# Mutations in a nanobody designed against an HD domain-containing protein

The target is an HD domain-containing protein from Actinomycetes.

Target sequence: MAKQAATLTDVLGHDADLVTASAWLHDIGYSPALAETGFHPLDGARYLRRVERADERLCSLVAHHSGAMVEAEERGMLDELTGEFPLPDPELLSALTYSDMTTGPDGTHLPVERRLSEILERYAPGDLVHRAVTRSRPDLVKAVRSVEARESALRRPAGRTTRSADVGRGRSL

Starting nanobody, with each chain numbered sequentially as shown: QVQLQESGGGLVQPGGSLRLSCAASGTIENIQRMGWYRQAPGKERELVASISSGGSTYYAESVEGRFTISRDNVKNTLYLQMNSLKPEDTAMYYCRDFGTQSWGQGTQVTVSS

In silico complex, binder last:
Amino acid sequence: MAKQAATLTDVLGHDADLVTASAWLHDIGYSPALAETGFHPLDGARYLRRVERADERLCSLVAHHSGAMVEAEERGMLDELTGEFPLPDPELLSALTYSDMTTGPDGTHLPVERRLSEILERYAPGDLVHRAVTRSRPDLVKAVRSVEARESALRRPAGRTTRSADVGRGRSL
Amino acid sequence: QVQLQESGGGLVQPGGSLRLSCAASGTIENIQRMGWYRQAPGKERELVASISSGGSTYYAESVEGRFTISRDNVKNTLYLQMNSLKPEDTAMYYCRDFGTQSWGQGTQVTVSS
Repeated sequence: MAKQAATLTDVLGHDADLVTASAWLHDIGYSPALAETGFHPLDGARYLRRVERADERLCSLVAHHSGAMVEAEERGMLDELTGEFPLPDPELLSALTYSDMTTGPDGTHLPVERRLSEILERYAPGDLVHRAVTRSRPDLVKAVRSVEARESALRRPAGRTTRSADVGRGRSL
Repeated sequence: QVQLQESGGGLVQPGGSLRLSCAASGTIENIQRMGWYRQAPGKERELVASISSGGSTYYAESVEGRFTISRDNVKNTLYLQMNSLKPEDTAMYYCRDFGTQSWGQGTQVTVSS
């Protein structure tokens, strides 16, 4: 966790504490005391909002962590999820995904493809979770790669950016 | 807010094909997942298909194998290719951005002999 936290700090700056908190809390919806729907991102986010009165950005990160929208589709719960919790900032969600998808069960760093294989081995191919993770793979890999690329750029002497040009922060000078 | 505009609906015979389009504009930087819903007369809206910016797709069982969702991330346009259309596919079809919960006005698809 310390190594992953240092990586997140380099990429996120001052939002690292928010993402770190979401990483510790993202699975609390599995707790039997919290479970309401059986869909842990939604159950966990509802608890944080309603009982702990947590920061709404934290609640949204927990609600949408690691491909939750795709699993919600498989469960028929997408409208409930998206109607209650707005999609978080893509940068923060990608950082949370990076933390989740590159940390093995023992807390060590794994490449995203090995982490995904390990998750998929736990479920039969027809299982809802297996289907959801299989469908999410391109998004999860993209999120991990985007964080890795940004971390690599920060370790180099100035000059490289990966900024999108379509609407353009460029007009804000 | 995101503005969504559907097009491409119409009247088609059973077994025919249509291609729906949905152009997105406005605050588009947070568009990650978009989808198509449909609503037949007297029924609730149902999710038909969705796709992420990374290409992850979902299809309702009733349309799987017949419909193909795609998107152009440069143009911010969502598509639904509908093949082998059946009378049961007759509905108003709506485009949705899940991030902002925005909806389009809808485009009518009518499958009738």

All structures and binding outcomes here are computed predictions, not measurements.

(1) S53Y with Q101I appears to leave predicted affinity lower than that of the starting design, the initial baseline. In that baseline, binder Gln101 rests on target Thr82 and hydrogen-bonds to its backbone, while binder Ser53 only grazes target Lys142. Isoleucine's side chain cannot form that bond, but the mutant has no reliable pose, and neither mutation can be singled out.

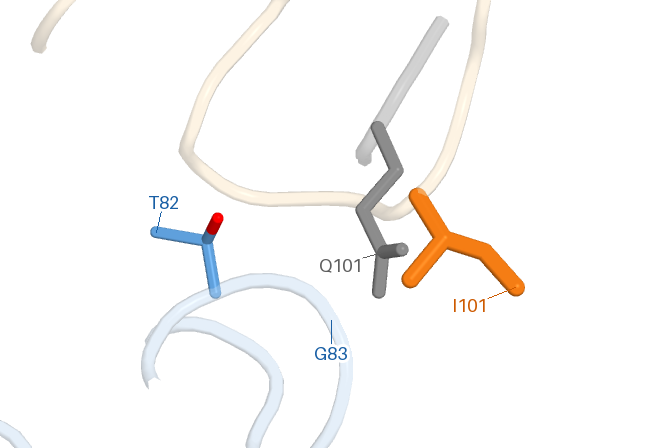
Q101I beside target Thr82 and Gly83, with the old side chain gray, the new one orange and target residues blue. The close-ups each come from a single predicted structure, whose polar contacts are dashed; only those that persist from model to model count as bonds in the text.

(2) For the G54Q mutant, we expect weaker binding than the baseline's. Binder Gly54, in the CDR2 loop, lightly touches target Pro138 and Asp139. The mutant cannot be placed with confidence, and these sparse contacts do not explain the loss.

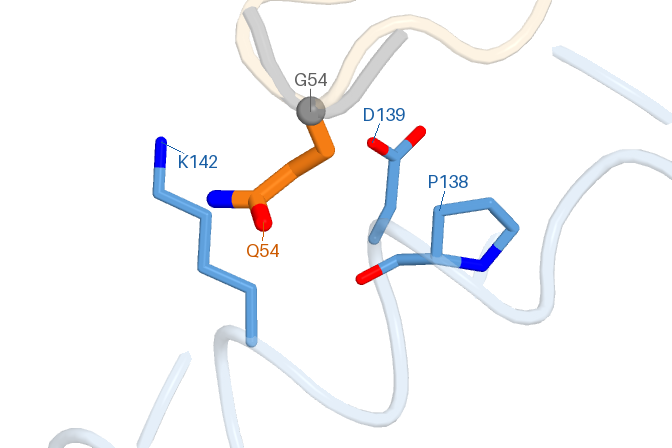
G54Q laid onto the baseline pose, near target Pro138, Asp139 and Lys142.

(3) The predicted effect of Y58L on binding is unfavorable. Binder Tyr58 lies against target Glu73 and Arg135, and no dependable pose emerges with leucine. A shorter, wholly nonpolar side chain probably suits this charged patch less well.

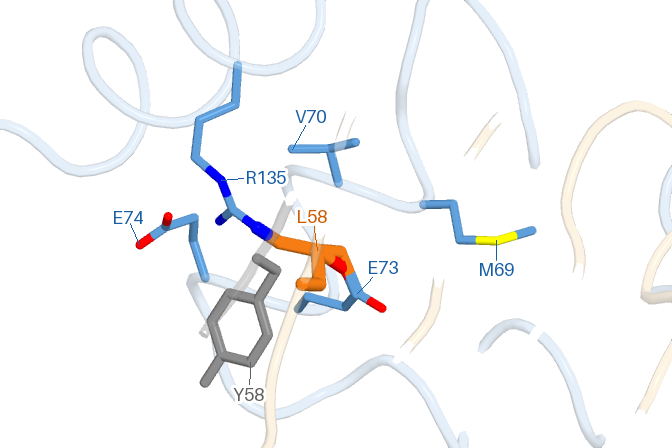
Y58L with target Glu73, Glu74, Arg135 and their neighbors.

(4) When R33F and Y58K are put into the binder, predicted affinity rises, and this mutant becomes the baseline. Binder Arg33, in CDR1, forms salt bridges with target Glu73 and Asp139 but sits near the like-charged Arg135. Phenylalanine gives up these charge interactions, keeps contact with target Met69 and Glu73, and adds the hydrophobic Val70 and Leu78. Binder Lys58 retains tyrosine's packing partners and gains a salt bridge to target Glu74. Either mutation, or both, could account for the gain.

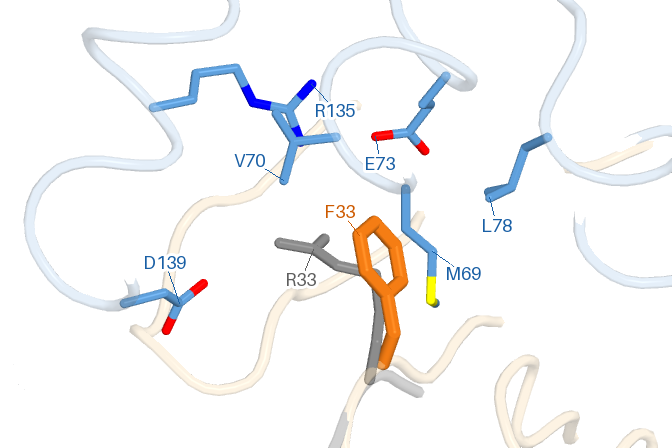
R33F among target Met69, Val70, Glu73, Leu78, Arg135 and Asp139.

(5) S56E seems to leave modelled affinity far lower. Binder Ser56 sits against target Arg135 and hydrogen-bonds to it. Glutamate could in principle pair with arginine, yet the mutant has no convincing pose, suggesting that serine's close fit matters more than a complementary charge.

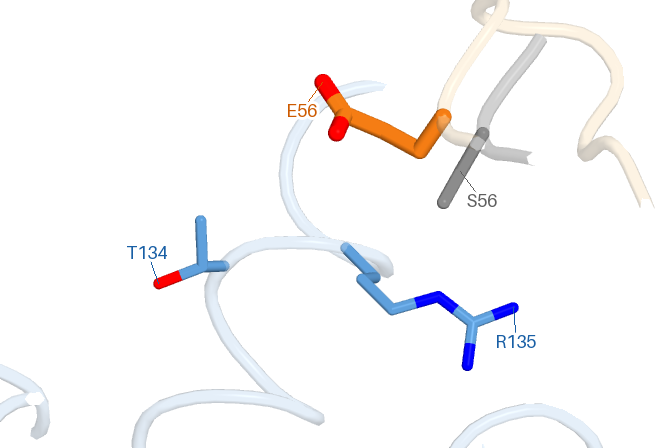
S56E beside target Thr134 and Arg135.

(6) With E29D and T57N, binding is expected to be on par with the baseline's, and neither is kept. Binder Glu29 has no lasting target contact, and aspartate only brushes target Pro90. Threonine and asparagine at position 57 both barely reach target Arg135, consistent with a peripheral role.

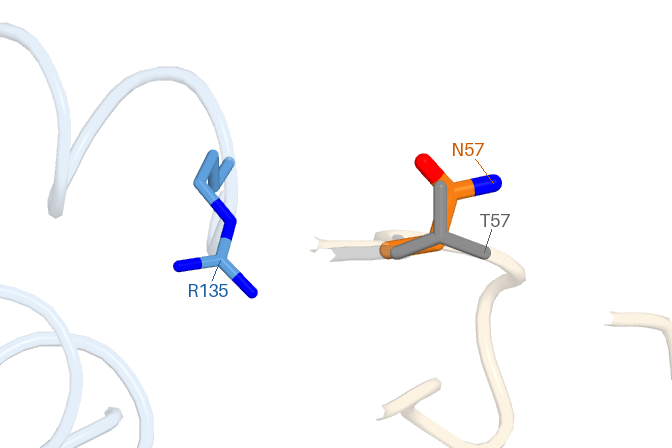
T57N beside target Arg135.

(7) The computed effect of G54R with S56P is strongly unfavorable. In the baseline, the backbone of binder Gly54 hydrogen-bonds to target Asp139, and binder Ser56 to target Arg135. Proline removes a hydroxyl and constrains the loop, while arginine adds bulk. Either might disturb CDR2, but there is no trustworthy pose to inspect.

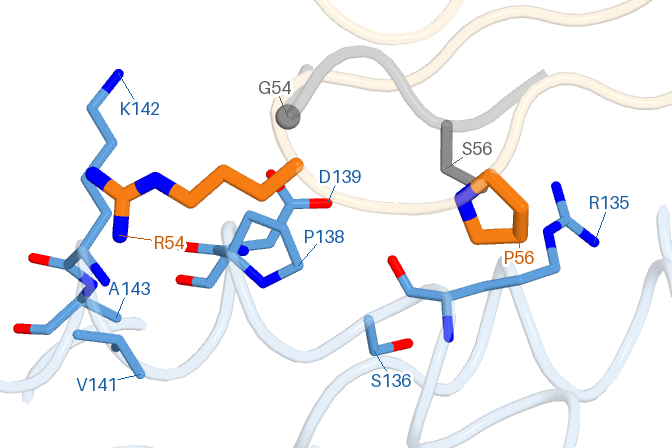
G54R and S56P laid onto the baseline pose, near target Arg135, Pro138, Asp139 and Lys142.

(8) When S52R and S56A are introduced, predicted affinity falls sharply, and the binder's placement becomes uncertain. Binder Ser52 and Ser56 hydrogen-bond to target Asp139 and Arg135, respectively. Both hydroxyls are lost, and arginine may be too long to reproduce the close contact with the aspartate.

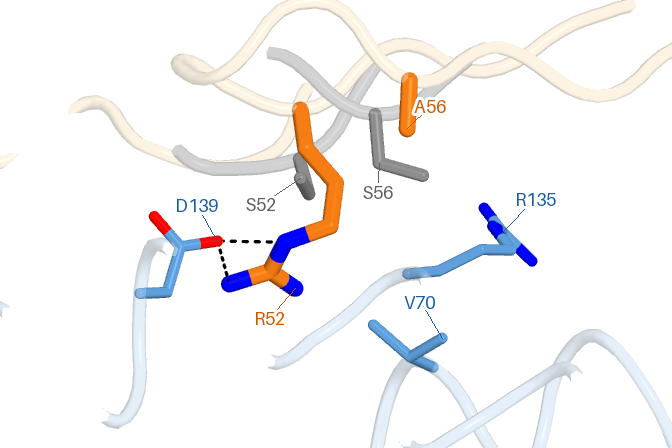
S52R and S56A with target Val70, Arg135 and Asp139.

(9) S53N with Q101N appears to leave predicted affinity about where it was, so the baseline stands. The hydrogen bond from binder Ser53 to target Asp139 gives way to glancing contacts with Asp139 and Lys142 on the target. Binder Asn101 loses glutamine's hold on target Thr82. Neither original contact seems essential in this background.

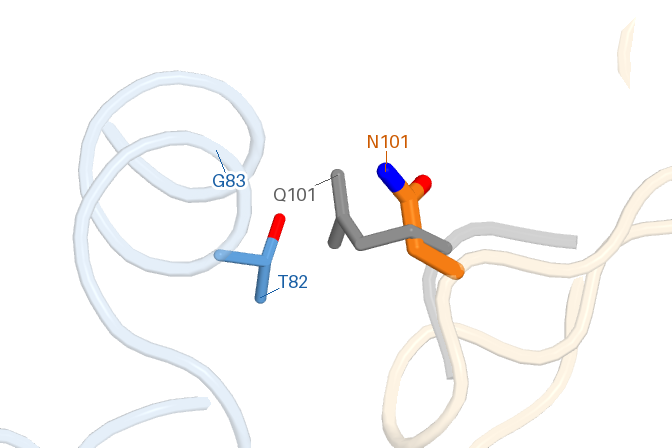
Q101N near target Thr82 and Gly83.

(10) For G54Q on the current baseline, we expect stronger binding, and the mutation is carried forward. Binder Gln54 keeps glycine's backbone hydrogen bond to target Asp139 and adds packing against that residue, Pro138 and Lys142. Binder Leu47 also meets target Glu73, which binder Phe33 leaves. The same substitution is unfavorable in mutant 2, so its benefit evidently depends on R33F, Y58K or both, perhaps through the way CDR2 is seated.

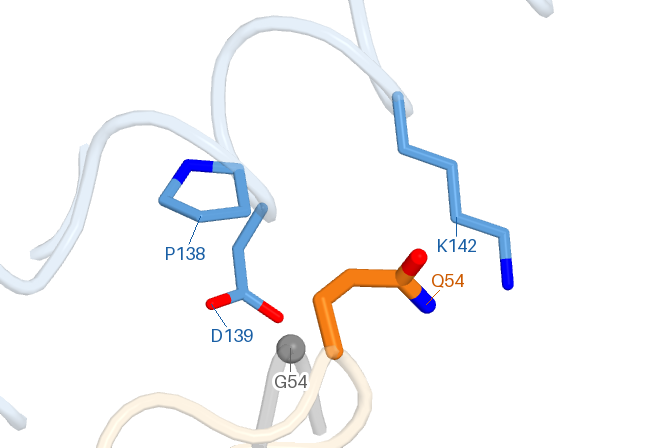
G54Q with target Pro138, Asp139 and Lys142.

(11) The modelled effect of Q32W with S56Q is very unfavorable, with no well-defined pose. In the baseline, binder Gln32 leans on target Leu87, and binder Ser56 hydrogen-bonds to the backbone of target Arg135. Both replacements are larger, so crowding at either site is plausible.

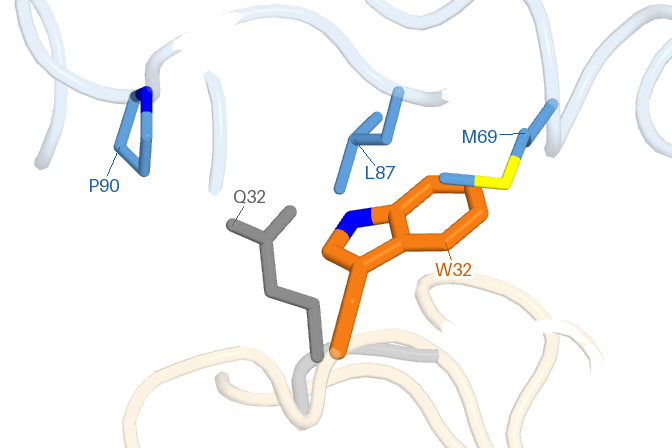
Q32W laid onto the baseline pose, near target Met69, Leu87 and Pro90.

(12) When T100S and Q101N enter CDR3, predicted affinity rises, giving a new baseline. Neither threonine nor serine at position 100 contacts the target steadily. Binder Asn101 loses glutamine's hydrogen bond to the backbone of target Thr82, merely skimming that residue and Gly83.

The gains lie elsewhere: binder Arg96 hydrogen-bonds to target Thr82, binder Gly99 forms a backbone-to-backbone hydrogen bond with target Leu87, and binder Asn30 settles against target Pro90. Smaller side chains may let the loop sit closer, although neither mutation is tested alone.

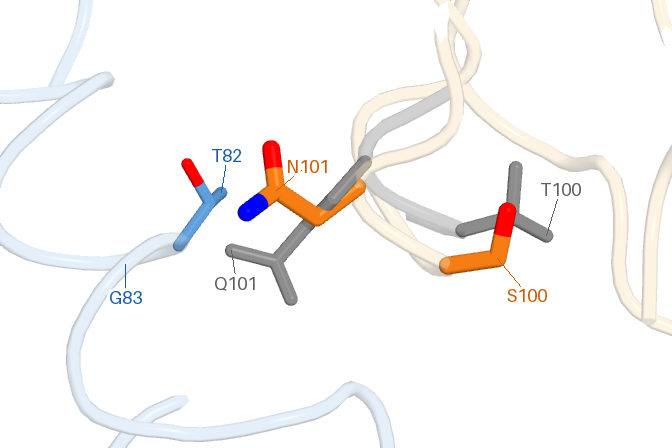
Q101N and T100S near target Thr82 and Gly83.

(13) I31F seems to leave computed affinity lower. Neither side chain has a steady target contact, but the neighboring binder residues Asn30 and Gln32 lose their packing against target Pro90 and Leu87. The larger ring probably rearranges CDR1, and a new contact between binder Glu29 and target Pro90 does not compensate.

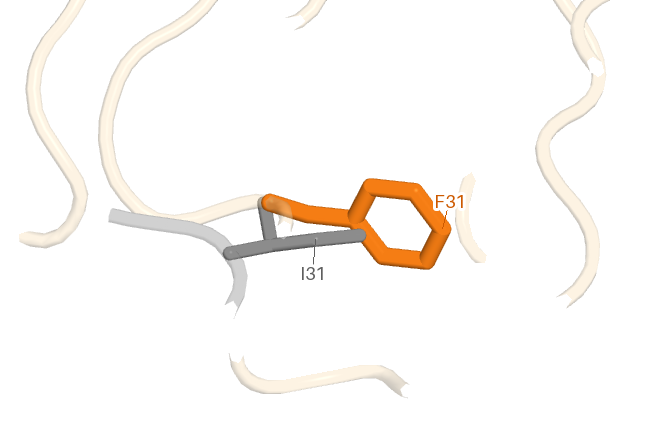
I31F, with no target residue close enough to be drawn.

(14) For the S50G mutant, expected binding is much weaker than the baseline's. Binder Ser50 hydrogen-bonds to both Glu73 and Arg135 of the target. Glycine removes this bridging hydroxyl and makes the backbone more flexible, which may explain why no reliable pose remains.

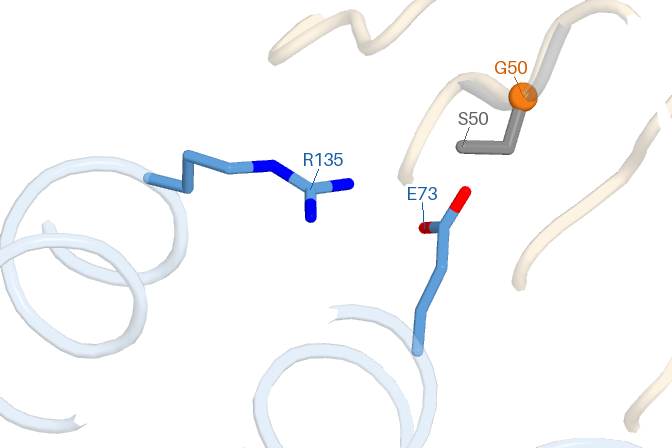
S50G laid onto the baseline pose, with target Glu73 and Arg135.

(15) The predicted effect of I28L with I31F is unfavorable. Neither position holds the target before or after mutation, yet the binder again loses the Asn30 and Gln32 contacts with target Pro90 and Leu87. This resembles I31F alone, and I28L offers no evident rescue.

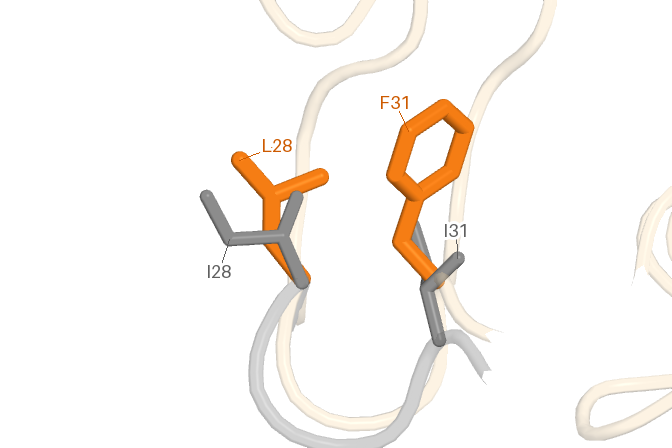
I28L and I31F, with no target residue near enough to show.

(16) When K58H and N101H are put into the binder, modelled affinity drops steeply. Binder His58 keeps only the contact with target Arg135, losing lysine's packing against Glu73 and Glu74 and its salt bridge to the latter. Binder His101 gains packing against target Asp79, Thr82 and Gly83, but binder Tyr37 and Ser50 lose their hydrogen bonds to target Asp79 and Glu73. The added packing apparently cannot replace these polar interactions.

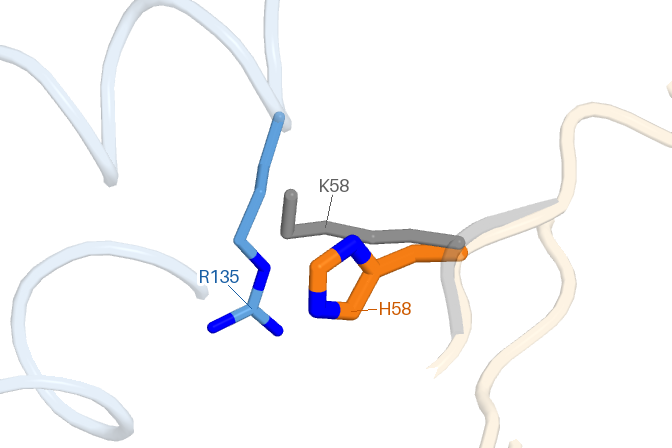
K58H beside target Arg135, with the baseline binder laid onto the mutant pose.

(17) T57D with R96Y appears to leave predicted affinity far lower, and the pose is unresolved. Binder Thr57 hardly touches target Arg135, whereas binder Arg96 forms a salt bridge with target Asp79 and a hydrogen bond with target Thr82. Losing the arginine is the likelier cause, though the pair does not isolate it.

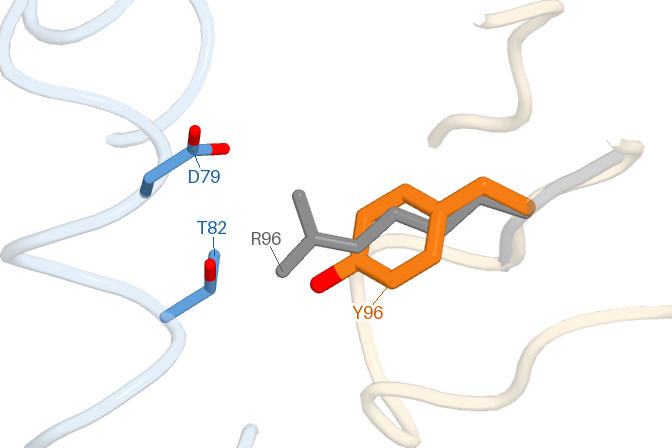
R96Y laid onto the baseline pose, with target Asp79 and Thr82.

(18) With S53D and S56R, we expect weaker binding than the baseline's. Binder Asp53 replaces a hydrogen bond to target Asp139 with a like-charge approach. Binder Arg56 gains salt bridges to target Glu73 and Glu74, but lacks serine's backbone bond to target Arg135 and brings positive charge beside it. The pose shifts, and binder Gln32, Leu47 and Ser50 lose contacts. Repulsion and displacement plausibly outweigh the new salt bridges.

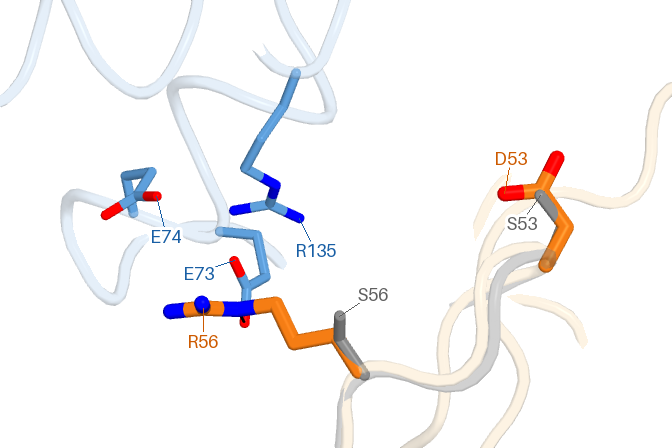
S56R and S53D near target Glu73, Glu74 and Arg135, with the baseline binder laid onto the mutant pose.

The best design is mutant 12, which carries R33F, G54Q, Y58K, T100S and Q101N. It is predicted to bind far better than the starting nanobody, with moderate confidence in its modelled interface.

Final sequence: QVQLQESGGGLVQPGGSLRLSCAASGTIENIQFMGWYRQAPGKERELVASISSQGSTKYAESVEGRFTISRDNVKNTLYLQMNSLKPEDTAMYYCRDFGSNSWGQGTQVTVSS

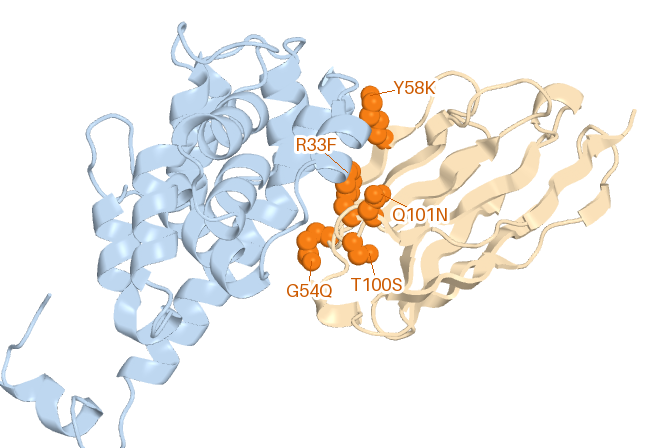
The final complex, with the target pale blue, the binder pale orange and side chains that differ from the start as orange spheres.

Against this target, the predictions favor a hydrophobic ring at binder position 33, facing target Met69, Val70 and Leu78, together with a long, positive side chain at 58 that reaches target Glu74. With that pair present, glutamine at 54 adds useful packing around target Pro138. Small hydroxyl side chains are favored at binder positions 50, 52 and 56, where they hydrogen-bond to target Glu73, Asp139 and Arg135, while position 53 appears to accept serine or asparagine. The favored interface also keeps binder Tyr37 and Arg96 on target Asp79, binder Phe98 on target Leu78, and short polar residues at 100 and 101.

The predictions argue against phenylalanine at binder position 31, glycine at 50 and leucine at 58. Every mutant that replaces Ser56 also fares worse. On the less direct evidence of paired mutations, they also discourage removing the binder's positive charges at 58 and 96, or placing like charges beside target Arg135 and Asp139.